The starting design is a nanobody directed at the thiosulfate sulfurtransferase GlpE, and it sits mainly against one of the target's helices, using its CDR2 and CDR3 loops. Everything said here about structure and binding comes from computational prediction, with nothing measured.

Target: MIRKQEITTFEFPEGAVIWDVRDTKAYTEAHVKGAVNRPIAEITSDSLTQVAADQPIYILCGGGSKAPRAAELLDGFDASREYVVLMGGTRAARDAGLPLEQGA

Starting design: QVKLEESGGGLVQAGGSLRLSCAASGRTFSINAMGWFRQTPGKERELVAAIYIKYDFTHYADSVKGRFTISRDNAKSTVYLQMNSLKPEDTAVYYCAAKGLFRGFAYWGPGTQVTVSS

The two are predicted to dock like this:
Amino acid sequence: MIRKQEITTFEFPEGAVIWDVRDTKAYTEAHVKGAVNRPIAEITSDSLTQVAADQPIYILCGGGSKAPRAAELLDGFDASREYVVLMGGTRAARDAGLPLEQGA
Amino acid sequence: QVKLEESGGGLVQAGGSLRLSCAASGRTFSINAMGWFRQTPGKERELVAAIYIKYDFTHYADSVKGRFTISRDNAKSTVYLQMNSLKPEDTAVYYCAAKGLFRGFAYWGPGTQVTVSS
């Protein structure tokens, strides 16, 4: 199941699984605090094996189509999970002053 | 409702080629993706290839990259799976499937057997 939510109104649950699906170069330069890099080009059905079946996966990118594309791909692998596209992505997070980090 | 009809399966020698076709009919405007799954006895269905219509991209399982090609006709009602350099490991029932916006692949064809002999 895929839902959408604006990143600027998102209250990050403790222990949230947050995937940044941009390429690693973009992620390393700046990323939302707590996000783990899962480049869309590297996502396979095996990417889900490390996430508990009942845990939602929050997905973001720079603010374009990569996050909704990754959600569609993952929903095709396992439709029983909840996928949440964080609309606006890293650009909206930066503009709103949300915590960002650098590095891997 | 969406109805899917497959064709093109059969018996082929290793190294050979087959082309599968899947025609979609009914309320096809709601289809976001179409693709091919395969299943061998005792195993879960495996996504082989998909074309994501809304976002205009394709996905392939690692085991078929470079050998299989998914394509769609301009009418957006039929998808094809060109299977080249076939291996005995590709032997399976191949299912056409279609995906809407809200849930995973919800529409399925009856399946077509592909058998690759060594």

Residues are numbered sequentially along each chain, without an antibody numbering scheme. The binder's CDR2 lays aromatic side chains over the target's Pro68, Arg69, Glu72 and Leu73, while CDR3 meets Glu72, Asp75 and Gly76. Framework residue Leu47 rests on the target's Phe77. Each step modifies the working design, meaning the best one so far.

We begin with F57E in CDR2, where Phe57 lies against the target's Arg69. Predicted binding is lower, and the substitution is dropped. No reliable pose emerges. Glutamate could in principle pair with arginine, but a broad ring against that side chain may matter more than an opposite charge.

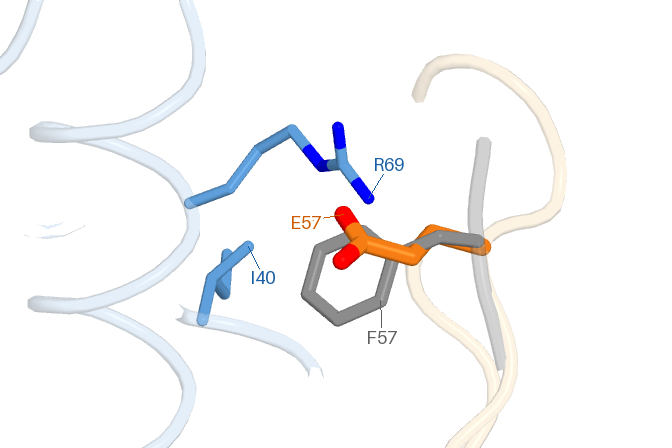
F57E overlaid on the earlier pose near Ile40 and Arg69, with the old side chain gray, the new one orange and target residues blue. Each close-up shows one of several predicted models, with close polar atoms joined by dashes; only those that persist from model to model count as bonds in the text.

Next comes Y52M/Y55V/K99N. In CDR2, Tyr52 covers the target's Glu72 and Leu73, and Tyr55 covers Pro68, Arg69 and Glu72. Lys99 in CDR3 forms salt bridges to the target's Glu72 and Asp75. With these substitutions, binding is expected to go down, and the placement becomes uncertain. The rings and the positive charge vanish together, so the blame cannot be assigned.

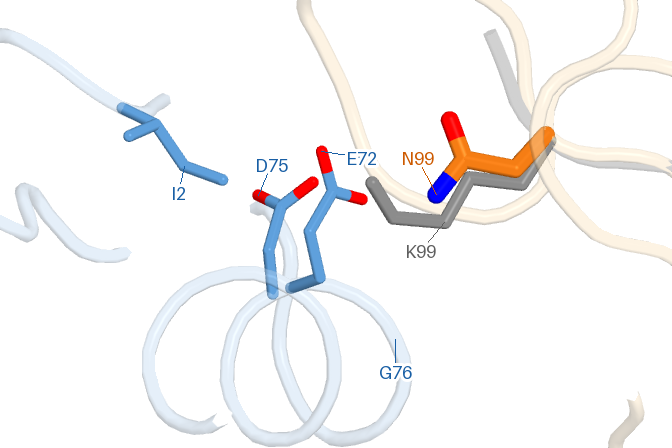
K99N overlaid on the earlier pose, near the target's Glu72, Asp75 and Gly76.

Y55N/G100P/G104V replaces Tyr55 again, along with two CDR3 glycines. Gly100 has no steady contact, while the backbone of Gly104 hydrogen-bonds to the target's Asp75. The variant loses predicted affinity and has no dependable pose. Asparagine offers less packing surface, and proline and valine restrict a flexible loop, so any of them could contribute.

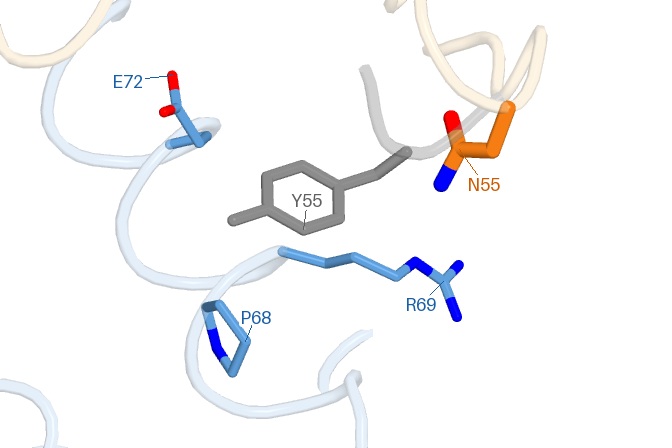
Y55N overlaid on the earlier pose, beside the target's Pro68, Arg69 and Glu72.

Y55H/F57Y/G104D alters both binder rings that touch the target's Arg69, plus the glycine bonded to its Asp75. The modelled binder holds the target less firmly, with no clear placement. An aspartate near Asp75 could be repelled, though this combination cannot separate the effects.

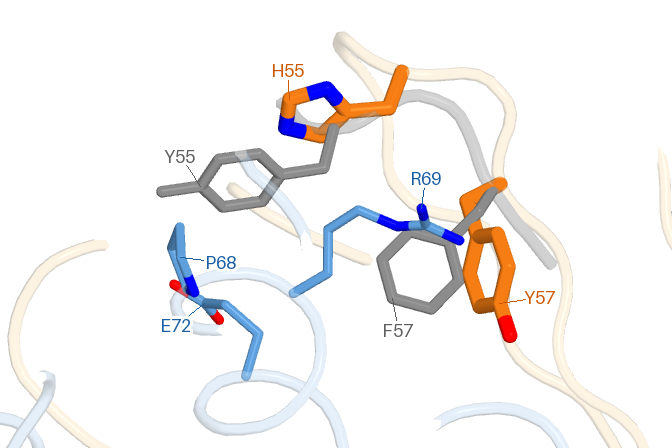
Y55H and F57Y overlaid on the earlier pose, with the target's Pro68, Arg69 and Glu72.

F57T/F102I/G104D revisits Phe57 and Gly104 and adds CDR3's Phe102, which only grazes the target's Met1 and Ile2. In the predictions it underperforms the working design, still the starting sequence. The pose is unresolved, and both the lost ring at 57 and the added acid at 104 are plausible causes.

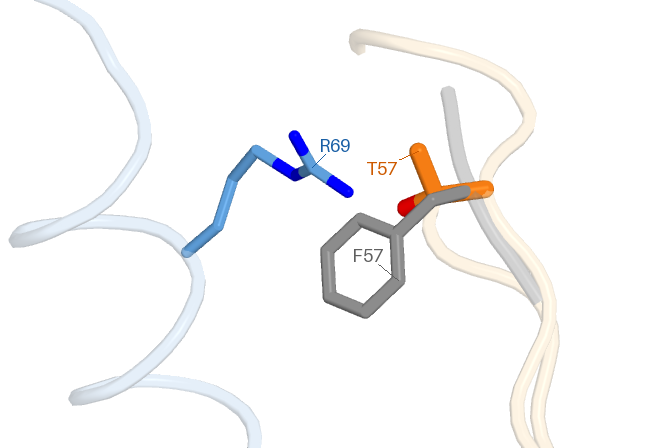
F57T overlaid on the earlier pose, next to the target's Arg69.

Y52F removes just the hydroxyl from the ring lying on the target's Glu72 and Leu73. Predicted binding is higher, and this becomes the working design. Phe52 keeps the same partners. The binder's Tyr55 gains a backbone hydrogen bond to the target's Arg69, while Gly104 loses its bond to Asp75. A purely nonpolar ring may settle more comfortably against leucine.

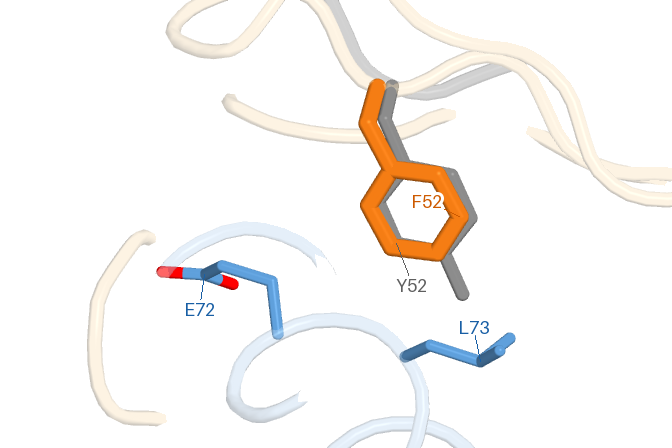
Y52F against the target's Glu72 and Leu73.

G104N adds a side chain where the glycine now only brushes the target's Asp75 and Ala79. Binding is expected to fall, so the glycine stays. Asn104 packs against Ala79 and hydrogen-bonds to its backbone, and the binder's Asn32 and Arg103 gain bonds to the target's Glu72 and Asp75, respectively. However, Lys99 loses its salt bridge to Asp75, and Tyr55 stops packing on Arg69. The new hydrogen bonds seem a poor trade for those contacts.

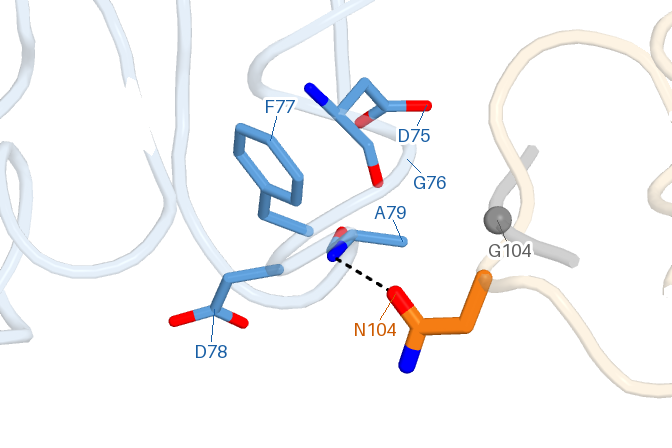
G104N beside the target's stretch from Asp75 to Ala79.

D56N/K99H/F105H changes Asp56 in CDR2, which skims the target's Arg69, the salt-bridging Lys99, and Phe105 in CDR3, which rests on the target's Gly76. This variant loses a great deal of predicted affinity and cannot be placed reliably. Histidine is shorter than lysine and mostly uncharged, making position 99 a suspect, though not an isolated one.

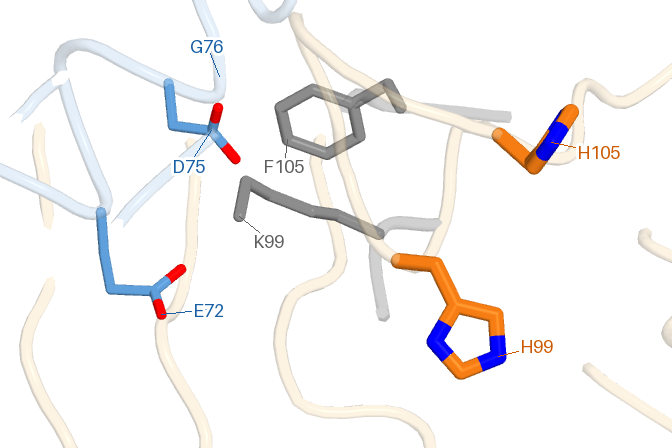
K99H and F105H overlaid on the earlier pose, near the target's Glu72, Asp75 and Gly76.

K99G alone removes the side chain that bridges the target's Glu72 and Asp75 and packs against Asp75 and Gly76. The modelled binder holds the target far less firmly, and no convincing pose remains. Here the loss belongs to Lys99, whose long reach and positive tip apparently suit this acidic patch.

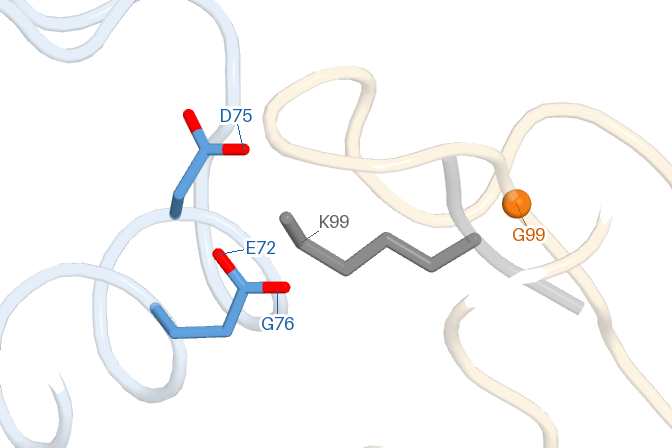
K99G with the target's Glu72, Asp75 and Gly76.

F57Y, now by itself, adds a hydroxyl to the ring touching the target's Arg69 and Leu73. The variant is predicted to outbind the working design by a wide margin and takes its place. Tyr57 keeps Arg69 and exchanges Leu73 for Ile40. The longer side chain may fit better there, although the contacts do not fully explain so large a gain. This substitution was also part of Y55H/F57Y/G104D, a reminder that a combination can hide a useful change.

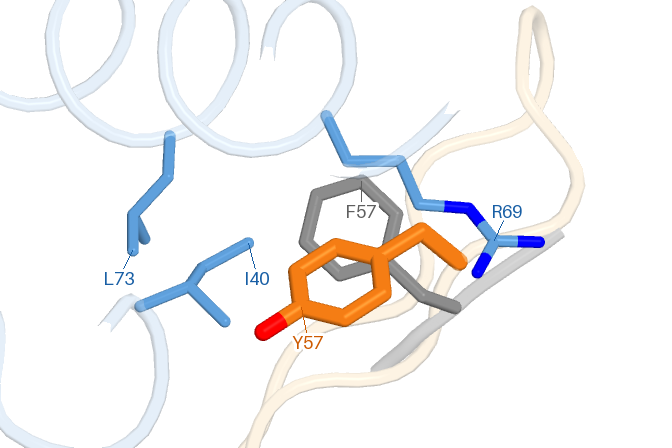
F57Y among the target's Ile40, Arg69 and Leu73.

Y57Q swaps that tyrosine, packed against the target's Ile40 and Arg69, for a flexible amide. Predicted binding is much lower, with no trustworthy pose. As with glutamate, a polar side chain seems unable to stand in for the ring.

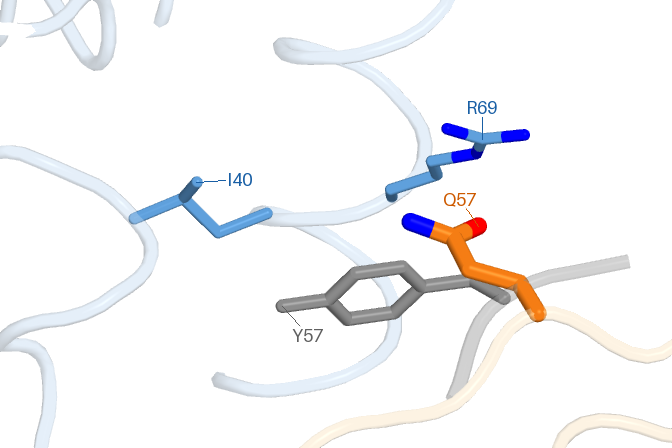
Y57Q overlaid on the earlier pose, beside the target's Ile40 and Arg69.

Y55K replaces a tyrosine that now hydrogen-bonds to the target's Lys4, packs on Pro68 and Glu72, and makes a backbone bond to Arg69. Binding is expected to drop sharply, and the placement is again unclear. Lysine gives up the flat surface and brings positive charge near Lys4 and Arg69. Every replacement tried here has fared worse, which suggests that the ring and its hydroxyl are well matched to the site.

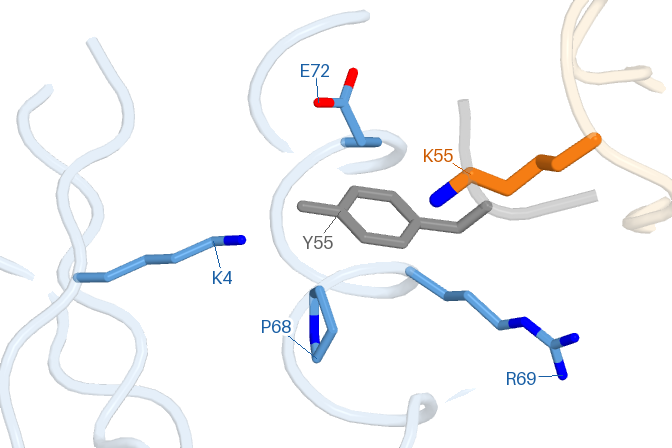
Y55K overlaid on the earlier pose, with the target's Lys4, Pro68, Arg69 and Glu72.

R103M/G104L/F105Y rewrites a run of CDR3. Arg103 and Gly104 lightly touch the target around Asp75 and Ala79, while Phe105 packs on Gly76 and shares a backbone-to-backbone hydrogen bond with it. The variant loses much of its predicted affinity and lacks a settled pose. Extra bulk may crowd this close approach, but no single substitution can be singled out.

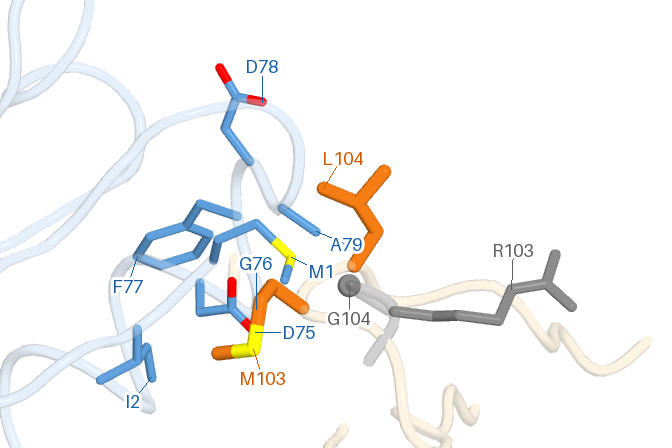
R103M and G104L overlaid on the earlier pose, near the target's Met1, Ile2 and Asp75 to Ala79.

F52Y/Y57F/K99R restores the original rings at the positions packing on the target's Glu72 and Leu73 and on its Ile40 and Arg69, and it replaces the bridging lysine with arginine. The modelled hold is far weaker, with no reliable placement. Undoing the earlier gains could account for this, so it says little about arginine itself.

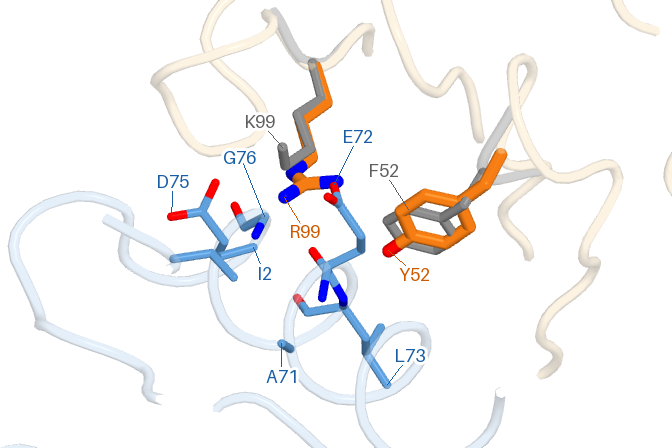
K99R and F52Y overlaid on the earlier pose, around the target's Glu72, Leu73, Asp75 and Gly76.

I53W/G100I/L101E changes one CDR2 residue and two CDR3 residues, none in steady contact with the target. It is predicted to outbind the working design and is carried forward. The new side chains make no steady contact either. Elsewhere, the binder's Lys54 gains a salt bridge to the target's Glu72, and framework Lys65 hydrogen-bonds to the backbone of the target's Ala41. The effect is probably indirect, perhaps through loop shape, and cannot be credited to any one substitution.

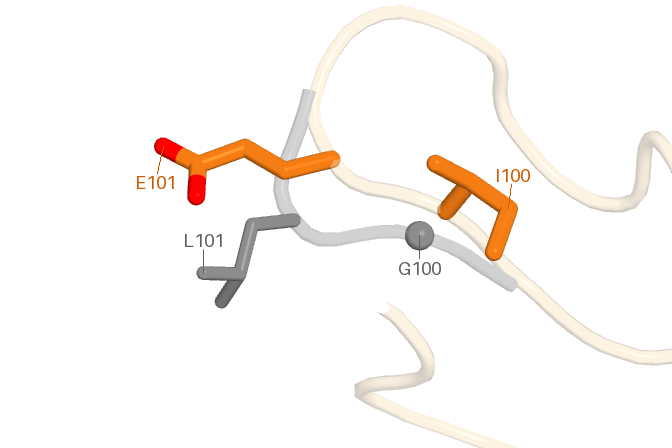
L101E and G100I, with no target residue close enough to be drawn.

F102G removes a ring that now just grazes the target's Ala79. Predicted binding is about steady, and the working design is kept. Gly102 remains in faint contact with Ala79, and the binder's Lys54 adds packing against the target's Glu72. The ring seems to contribute little.

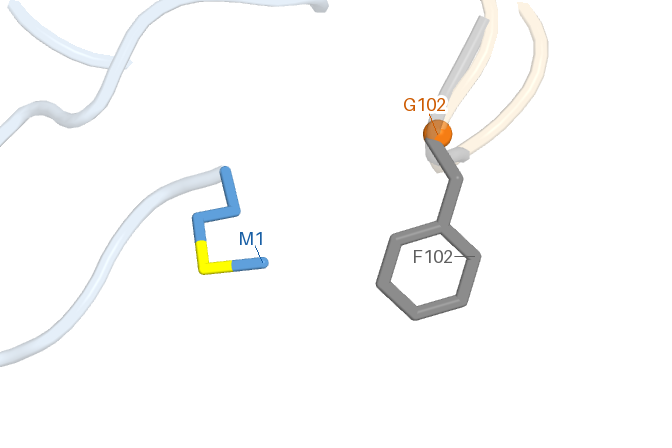
F102G near the target's Met1.

The best design overall carries Y52F/I53W/F57Y/G100I/L101E. It is predicted to bind far better than the start, with a confidently modelled interface.

Final design: QVKLEESGGGLVQAGGSLRLSCAASGRTFSINAMGWFRQTPGKERELVAAIFWKYDYTHYADSVKGRFTISRDNAKSTVYLQMNSLKPEDTAVYYCAAKIEFRGFAYWGPGTQVTVSS

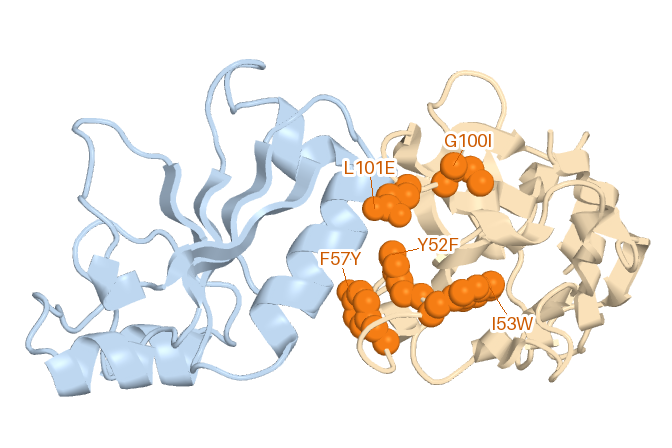
The final complex, with the target pale blue, the binder pale orange and the side chains that differ from the start as orange spheres.

For this target, the predictions favor an aromatic CDR2 face: phenylalanine at 52 over the target's Glu72 and Leu73, tyrosine at 55 along Pro68, Arg69 and Glu72 and reaching Lys4, and tyrosine at 57 against Ile40 and Arg69. They also favor positive charge at the acidic patch, with the binder's Lys99 bridging Glu72 and Asp75 and Lys54 joining in at Glu72. In the final model, the binder's Phe105 lies close on the target's Gly76, His59 packs on Ala41 and Leu73, and Phe37 and Leu47 cover Phe77, though none of these binder positions was tested alone.

The predictions argue against giving up the rings at 55 or 57, stripping away Lys99, or replacing Gly104, even when doing so adds hydrogen bonds. Position 102 looks tolerant, and loop residues outside the contact surface are worth exploring once the central contacts are in place.